Engineer: The target is an SRPBCC family protein from Chloroflexota, possibly a single domain of it: MVEINREVIIDASLERIFVYLSKPGNLPDIWPSLILIKNERLLPNGGYSFQWEYKMFGMHFKGTGEYTHIVPNQWFTVTIKGNLESVITWTFRPNDGQTRVTFTIEYQTPLPILNRIGKMIIENMNEREADLILANLQAIFTGNQSKNR

The starting antibody Fv, numbered sequentially along each chain, is: VH: EVQLQESGPSLVKPSQTLSLTCSVTGDVSNLLGWSWIRKFPGNKLEYMGYIRDPIFFSYHPSLKSRISITRDTSKNQHYLQLSSVTTEDTATYYCANPDLDYWGEGTLVTVSA VL: DIVLTQSPATLSVTPGDSVSLSCRASQSISSFLHWYQQKSHESPRLLIKYADELESGIPSRFSGSGSGTDFTLSINSVETEDFGMYFCQQSKKRPYTFGGGTKLEIK

The predicted pose of the binder on its target:
């Protein structure tokens, strides 16, 4: 099991960032290895279920995801199942007129026969991926509200 | 609102398995996992490990071969098993959630011949 | 493993004094540092999360500051109920670790 914790401060309202991240269709715009999101379905808890495709270490992975716990404008979790399994937690805290966003992901290394070096390479790539996700999120809310497709 | 309570033996012999139960009451809808912490004589705290929904768990590396944390969601209970105990496992054991917002009352377990 | 070093080990004060407790991490943990109080015969109680966020129900005389490797818990005007052990804990990287504690005792 691997865990990554990262945080960023964004000059935007907490509610705007929460709404943005609560829609799975927005995630490919900030998450470089996330190829696509499709078949989004609204759930009774106000979140979504969806299908995903992901690229890691040159390989393609597929599965489903679901917003499993939602506390409006505070935090929510997304459970990822399929060829990759993980739990993602997004936490939102006010910070002197700005918003502190914490990104936590727990995942299993998807290639169980990898040697130590291969596992270290994937883990380092995923650490850098998390930094990129938060930097991209910050960029969306800083300056103007453009989206990457 | 959320209450956690440890139960189990207070005395265990060396080489045996320590088994503890944590019972949880109250509104657990926002609790996403369960953890065990122990406090040694001398006020040293150790985060032993956790399980987190749906399938994730983590154990302290020094305990990895001896520890098991499991749960029964229908009973709102989770369990600690620590095999092959020695006197160095004498400690007060607490159950908690992984983020340590909620703690049980703690139960002293003594390992002695 | 990330080592948290707390200082001083013991702090003797008179009620009404203001105090600061230090926690230093062996590597950067950003703001992933939390403070707990444990009084005699009680379980630990969360005081501060993420370095500076006061937990609900904790008196405002408690505050936290710091980021990276150096963190401080401050108690403004210590009350008799504040005496006990104080621990810092990091959640940046597994295994999660605690500091060795600071004992706050009455002079």

Analyst: All structures and outcomes here are computed, so experiments could tell a different story.

Engineer: The first round is VH N30G + VL K92R. In CDR-H1, Asn30 rests on target Trp75. In CDR-L3, Lys92 hydrogen-bonds through its backbone to target Asn5, near the like-charged Arg6. What happens?

Analyst: The variant ranks lower, so the starting design remains the current lead. Its placement is too uncertain to read contacts, though glycine has no side chain to offer the tryptophan.

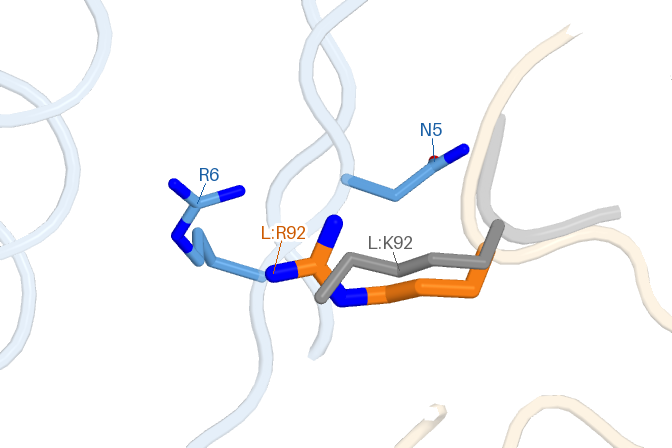
VL K92R near target Asn5 and Arg6, with the old side chain gray, the new one orange and target residues blue. The close-ups each come from a single predicted structure, whose polar contacts are dashed; the text counts only contacts that most of the models share.

Engineer: What about VH S29R + P98K? The backbone of Ser29 bonds to target His69, while Pro98, in CDR-H3, has no lasting contact.

Analyst: The modelled interface improves greatly, making this the current lead. Lys98 forms a salt bridge with target Glu3, whereas Arg29 only grazes His69. The new charge pair is the likelier cause, but neither substitution appears alone.

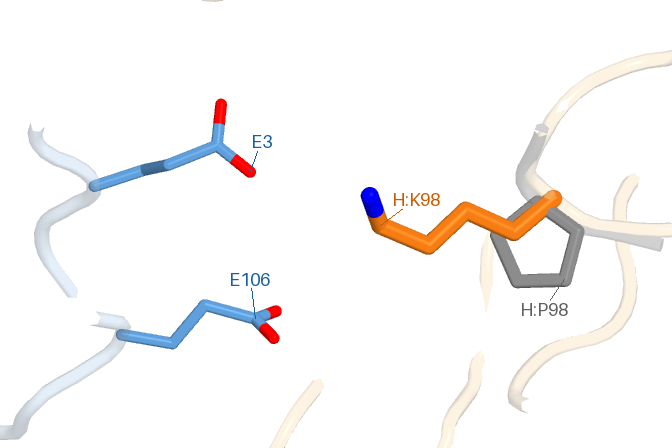
VH P98K with target Glu3 and Glu106.

Engineer: Next is VH I55F + VL Y96R. Ile55, in CDR-H2, makes a backbone hydrogen bond to target Gln108. Tyr96, in CDR-L3, lies against target Glu3 and hydrogen-bonds to it.

Analyst: The ranking is about level, and the current lead stays. Phe55 leans on target Glu85, and Arg96 forms a salt bridge with Glu3. These contacts may simply replace those given up.

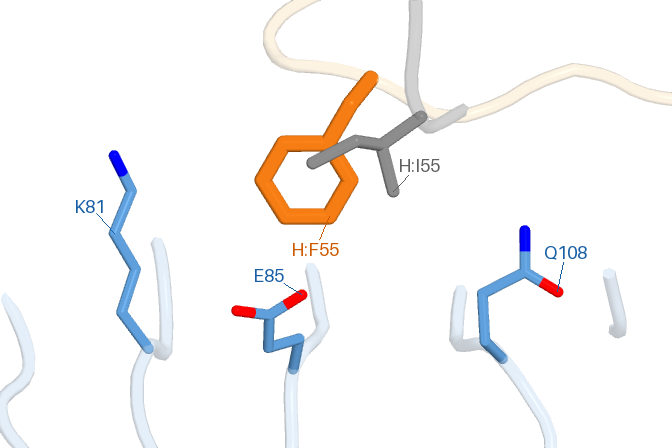
VH I55F with target Lys81, Glu85 and Gln108.

Engineer: How does VH N30H + K98T fare? Asn30 touches target Trp75, and Lys98 pairs with target Glu3.

Analyst: It ranks far lower, with no reliable binding geometry. Threonine cannot make the salt bridge, a plausible cost, although the histidine may contribute.

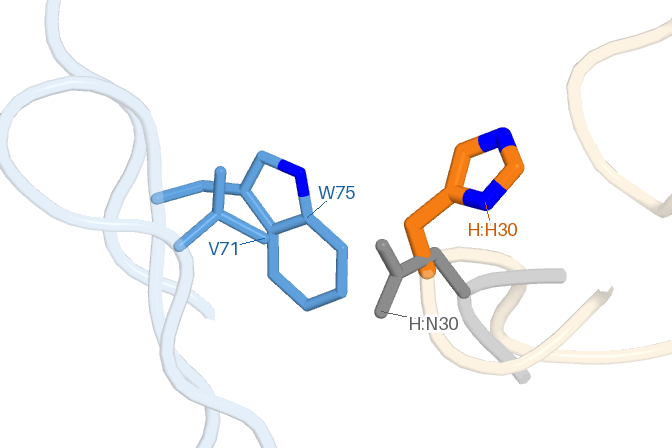
VH N30H with target Val71 and Trp75.

Engineer: And VH F57W + VL K92T? Phe57, in CDR-H2, just brushes target Met1. Lys92 sits against target Asn5 and bonds to it through the backbone.

Analyst: This pair is predicted to diminish binding sharply. The model cannot settle on a placement, so contacts offer no explanation.

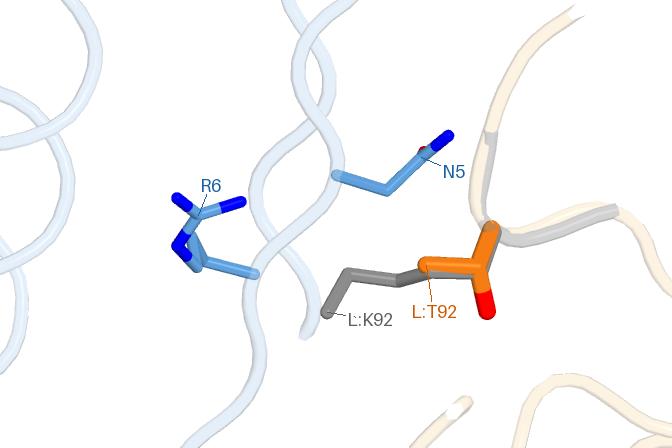
VL K92T with target Asn5 and Arg6.

Engineer: Take VL K92N + R94L, both in CDR-L3. Lys92 meets target Asn5, close to Arg6. Arg94 lies against target Met1 and Glu3, hydrogen-bonding to the Met1 backbone.

Analyst: This ranks higher and becomes the current lead. Asn92 keeps the backbone bond to Asn5, Leu94 still covers Glu3, and VH Ser58 now meets Met1. Relieving repulsion near Arg6 may help, but the neutral Thr92 variant fared poorly, so charge alone is an incomplete explanation.

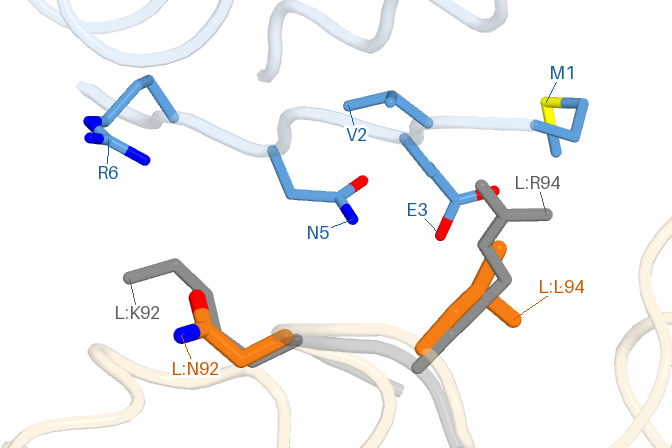
VL K92N + R94L with target Met1, Val2, Glu3, Asn5 and Arg6.

Engineer: Now VL S31D + Y50R. Ser31, in CDR-L1, hydrogen-bonds to target Glu7 through both backbone and side chain. Tyr50, in CDR-L2, rests on target Arg93.

Analyst: The modelled interface deteriorates badly. Asp31 gains a salt bridge with target Arg100, and Arg50 pairs with Glu7 and hydrogen-bonds to target Thr102. However, Asp31 sits near the like-charged Glu7, and VL Lys49 near Arg93. Repulsion and the lost serine bonds probably outweigh the gains.

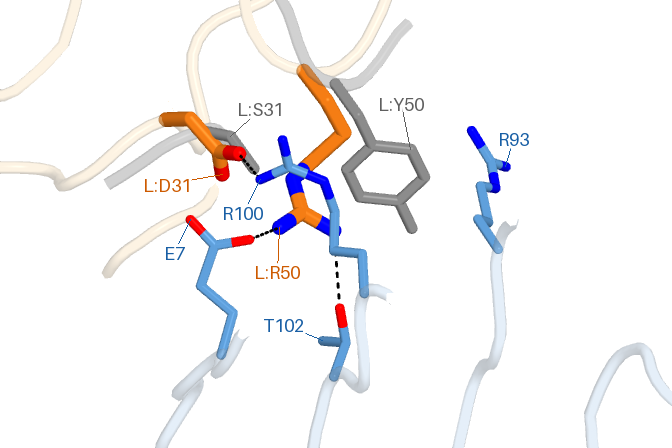
VL S31D + Y50R with target Glu7, Arg93, Arg100 and Thr102.

Engineer: What comes of VH F56E + F57Y in CDR-H2? Phe56 lies across target Glu85, Ser86 and Val87, while Phe57 skims target Met1 and Gln108.

Analyst: The ranking falls a long way. Glu56 finds no stable partner, and Tyr57 only grazes Met1. VH Arg52 also loses Val87, and VH Ile55 its bond to Gln108. A carboxylate probably suits this patch poorly, with nonpolar Val87 and acidic Glu85 nearby.

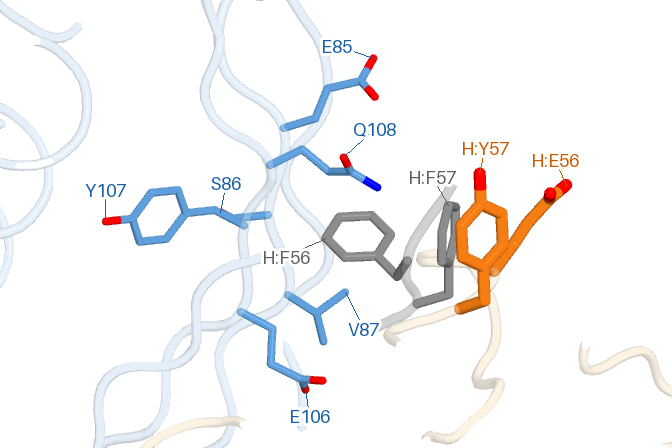
VH F56E + F57Y with target Glu85, Ser86, Val87 and Glu106 through Gln108.

Engineer: Then there is VL F32Y + E53L. Phe32, in CDR-L1, covers target Asn5, Arg6, Glu7 and Thr102. Glu53, in CDR-L2, forms a salt bridge with target Arg93.

Analyst: Predicted binding weakens greatly. Tyr32 keeps only Asn5 and Thr102, and Leu53 hardly reaches Arg93. Either the reduced ring contact or the missing charge pair could be responsible.

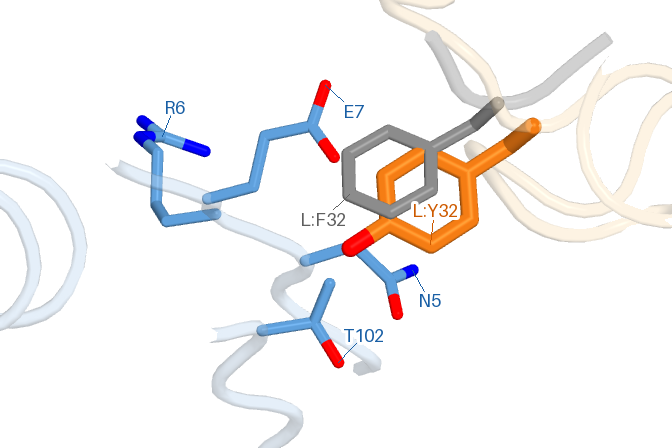
VL F32Y with target Asn5, Arg6, Glu7 and Thr102.

Engineer: How about VH F56N + VL N92K? Phe56 covers target Glu85 through Val87, and the Asn92 backbone bonds to target Asn5.

Analyst: It ranks far below the current lead, and its position on the target is uncertain. Earlier leads accommodated Lys92, so I suspect the lost ring matters more.

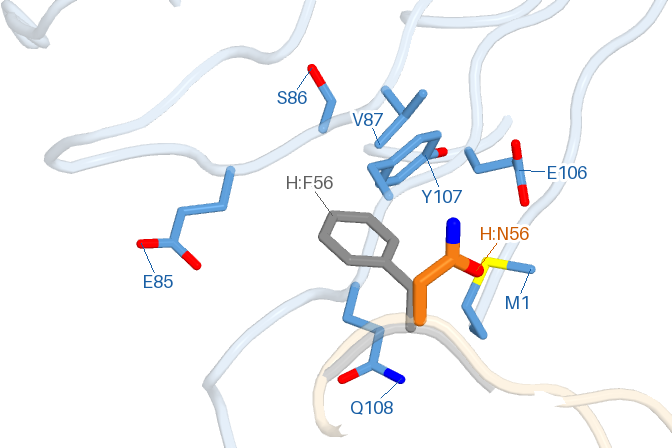
VH F56N laid onto the current lead's pose, with target Met1, Glu85 through Val87 and Glu106 through Gln108.

Engineer: And VH F56M + VL S30R? Phe56 has those same partners, and Ser30, in CDR-L1, touches target Glu7.

Analyst: The modelled interface deteriorates. Met56 reaches target Met1, Ser86, Val87 and Glu106, while Arg30 presses against target Arg6. A flexible chain may replace a flat ring imperfectly, and the neighbouring arginines probably repel.

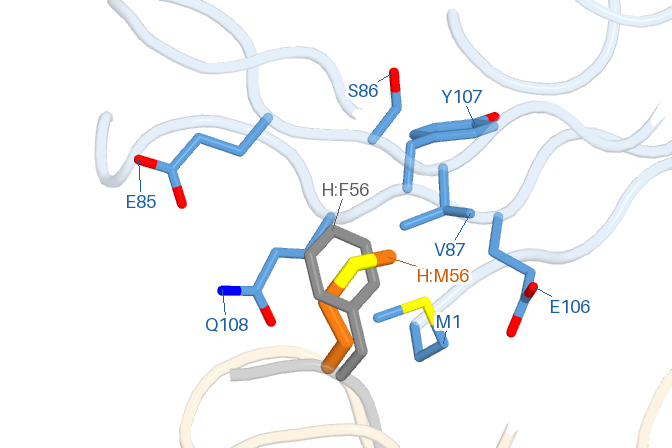
VH F56M with target Met1, Glu85 through Val87 and Glu106 through Gln108.

Engineer: Consider VH N30I + I55T. Asn30 rests on target Trp75, and the Ile55 backbone bonds to target Gln108.

Analyst: The ranking is essentially unchanged, so the current lead stands. Both new residues make only glancing contact with those partners, and VL Ser30 loses target Glu7. These contacts seem to carry little weight.

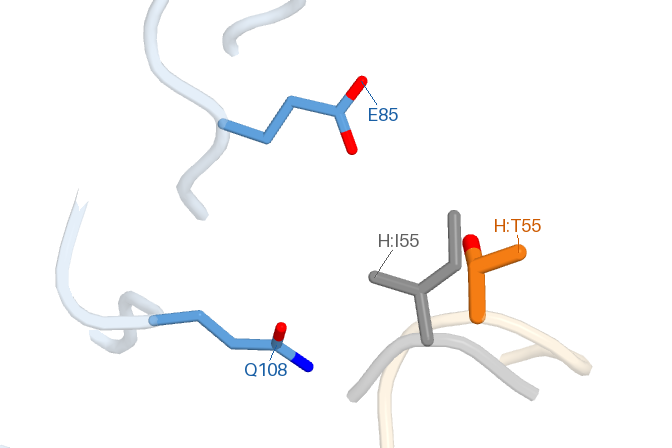
VH I55T with target Glu85 and Gln108.

Engineer: What does VH F56S + S58D do? Phe56 spans target Glu85 through Val87, and Ser58, also in CDR-H2, touches target Met1.

Analyst: It is predicted to diminish binding. Ser56 hydrogen-bonds to target Glu106, and Asp58 stays against Met1. The new bond apparently cannot make up for the surface the ring covered.

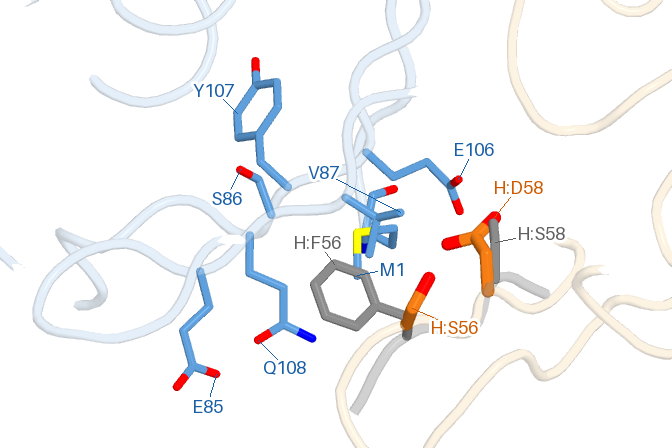
VH F56S + S58D with target Met1, Glu85 through Val87 and Glu106 through Gln108.

Engineer: Next, VL F32L + L94F. Phe32 lies over target Asn5 through Glu7 and Thr102, and Leu94 over target Glu3.

Analyst: This ranks much lower. Leu32 retains only Asn5 and Glu7, Phe94 scarcely meets Glu3, and VH Ser58 loses target Met1. Both sites stay hydrophobic, which suggests that shape matters too.

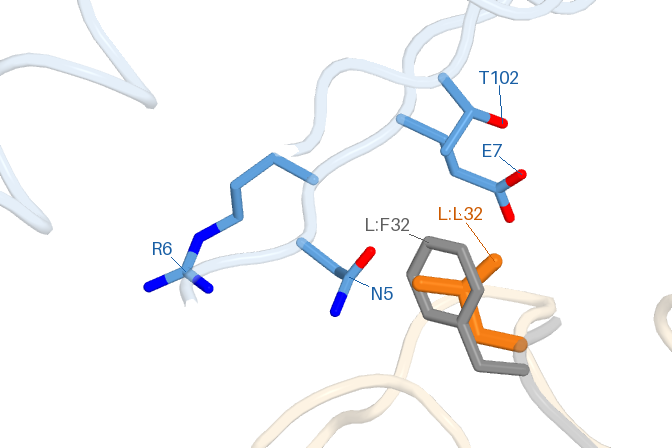
VL F32L with target Asn5, Arg6, Glu7 and Thr102.

Engineer: What of VL N92L + Y96S? Asn92 has its backbone bond to target Asn5, and Tyr96 both covers and hydrogen-bonds to target Glu3.

Analyst: Predicted binding drops steeply, and no dependable arrangement emerges. Serine is probably too short to do the tyrosine's job, though the leucine could also be at fault.

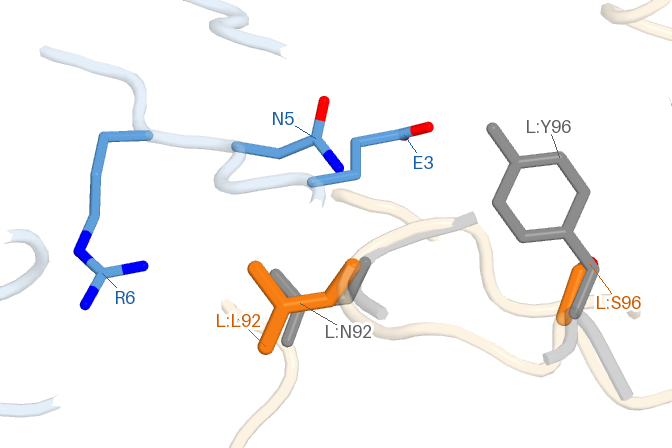
VL N92L + Y96S with target Glu3, Asn5 and Arg6.

Engineer: Now VH N30L + F57I. Asn30 sits on target Trp75, while Phe57 lightly touches target Met1 and Gln108.

Analyst: The pair is predicted to boost binding and becomes the current lead. Leu30 contacts both Val71 and Trp75 of the target, while Ile57 only skims Met1. VH Arg52 gains packing with target Glu106 and VH Phe56 with target Tyr107, though VH Ser58 loses Met1. Leucine may fit the nonpolar patch better than isoleucine, which branches nearer the backbone, but the substitution at 57 could share the credit.

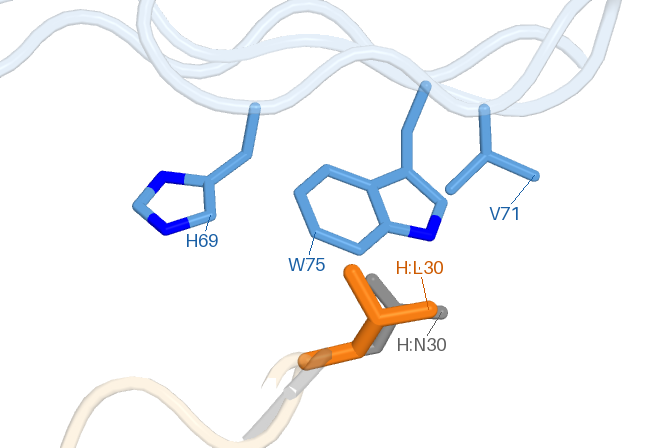
VH N30L with target His69, Val71 and Trp75.

Engineer: And VH F56Y + VL Y96S? Phe56 now contacts target Glu85 through Val87, Glu106 and Tyr107. Tyr96 still holds target Glu3.

Analyst: The modelled interface deteriorates severely. Tyr56 touches target Met1, Ser86 and Val87 and hydrogen-bonds to the Ser86 backbone, but loses Glu85, Glu106 and Tyr107. Ser96 has no lasting contact, and VH Tyr50 loses Met1. The shifted ring and the lost hold on Glu3 may both contribute.

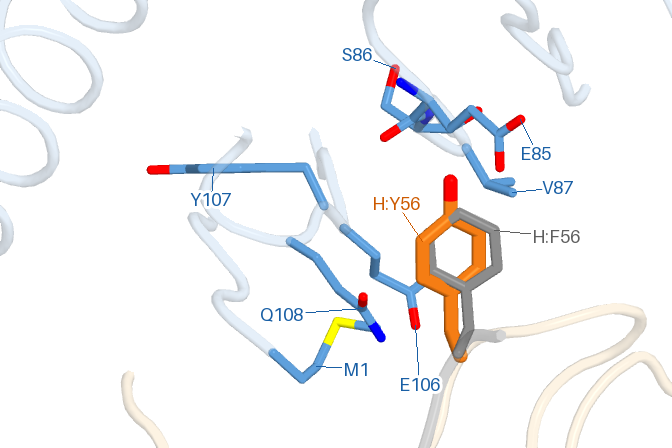
VH F56Y with target Met1, Glu85 through Val87 and Glu106 through Gln108.

Engineer: Which design is best overall?

Analyst: The one carrying VH S29R + N30L + F57I + P98K and VL K92N + R94L. It ranks far higher than the start, and its interface is predicted with confidence: VH: EVQLQESGPSLVKPSQTLSLTCSVTGDVRLLLGWSWIRKFPGNKLEYMGYIRDPIFISYHPSLKSRISITRDTSKNQHYLQLSSVTTEDTATYYCANKDLDYWGEGTLVTVSA VL: DIVLTQSPATLSVTPGDSVSLSCRASQSISSFLHWYQQKSHESPRLLIKYADELESGIPSRFSGSGSGTDFTLSINSVETEDFGMYFCQQSNKLPYTFGGGTKLEIK

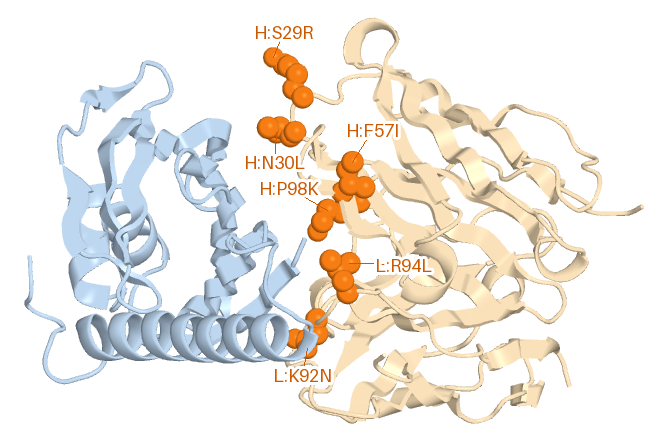
The final complex, with the target pale blue, the binder pale orange and side chains that differ from the start as orange spheres.

Engineer: So what does this target want from a binder?

Analyst: Substitutions came in pairs, so individual preferences are inferences. Along the target's first strand, the predictions favor VH Lys98 and VL Tyr96 at Glu3, with VL Leu94 alongside, though arginine at VL 96 looks tolerable. They favor backbone bonds from VL Ser91 and Asn92 to Asn5, a small hydrogen-bonding VL Ser31 at Glu7, and VL Phe32 lying across that stretch. Target Arg93 is matched by VL Tyr50 and the acidic VL Glu53.

Elsewhere, they favor VH Phe56 over target Glu85 through Val87, VH Arg52 and Tyr50 bonding to target Glu106, and leucines at VH 30 and 32 against target Trp75. VH 55 appears permissive.

The predictions argue against replacing VH Phe56 or VL Phe32, even conservatively, against shortening VL Tyr96 to serine, and against giving up the salt bridges to target Glu3 and Arg93. They also disfavor placing a positive charge beside target Arg6 or a negative one beside target Glu7, even when it gains a salt bridge elsewhere.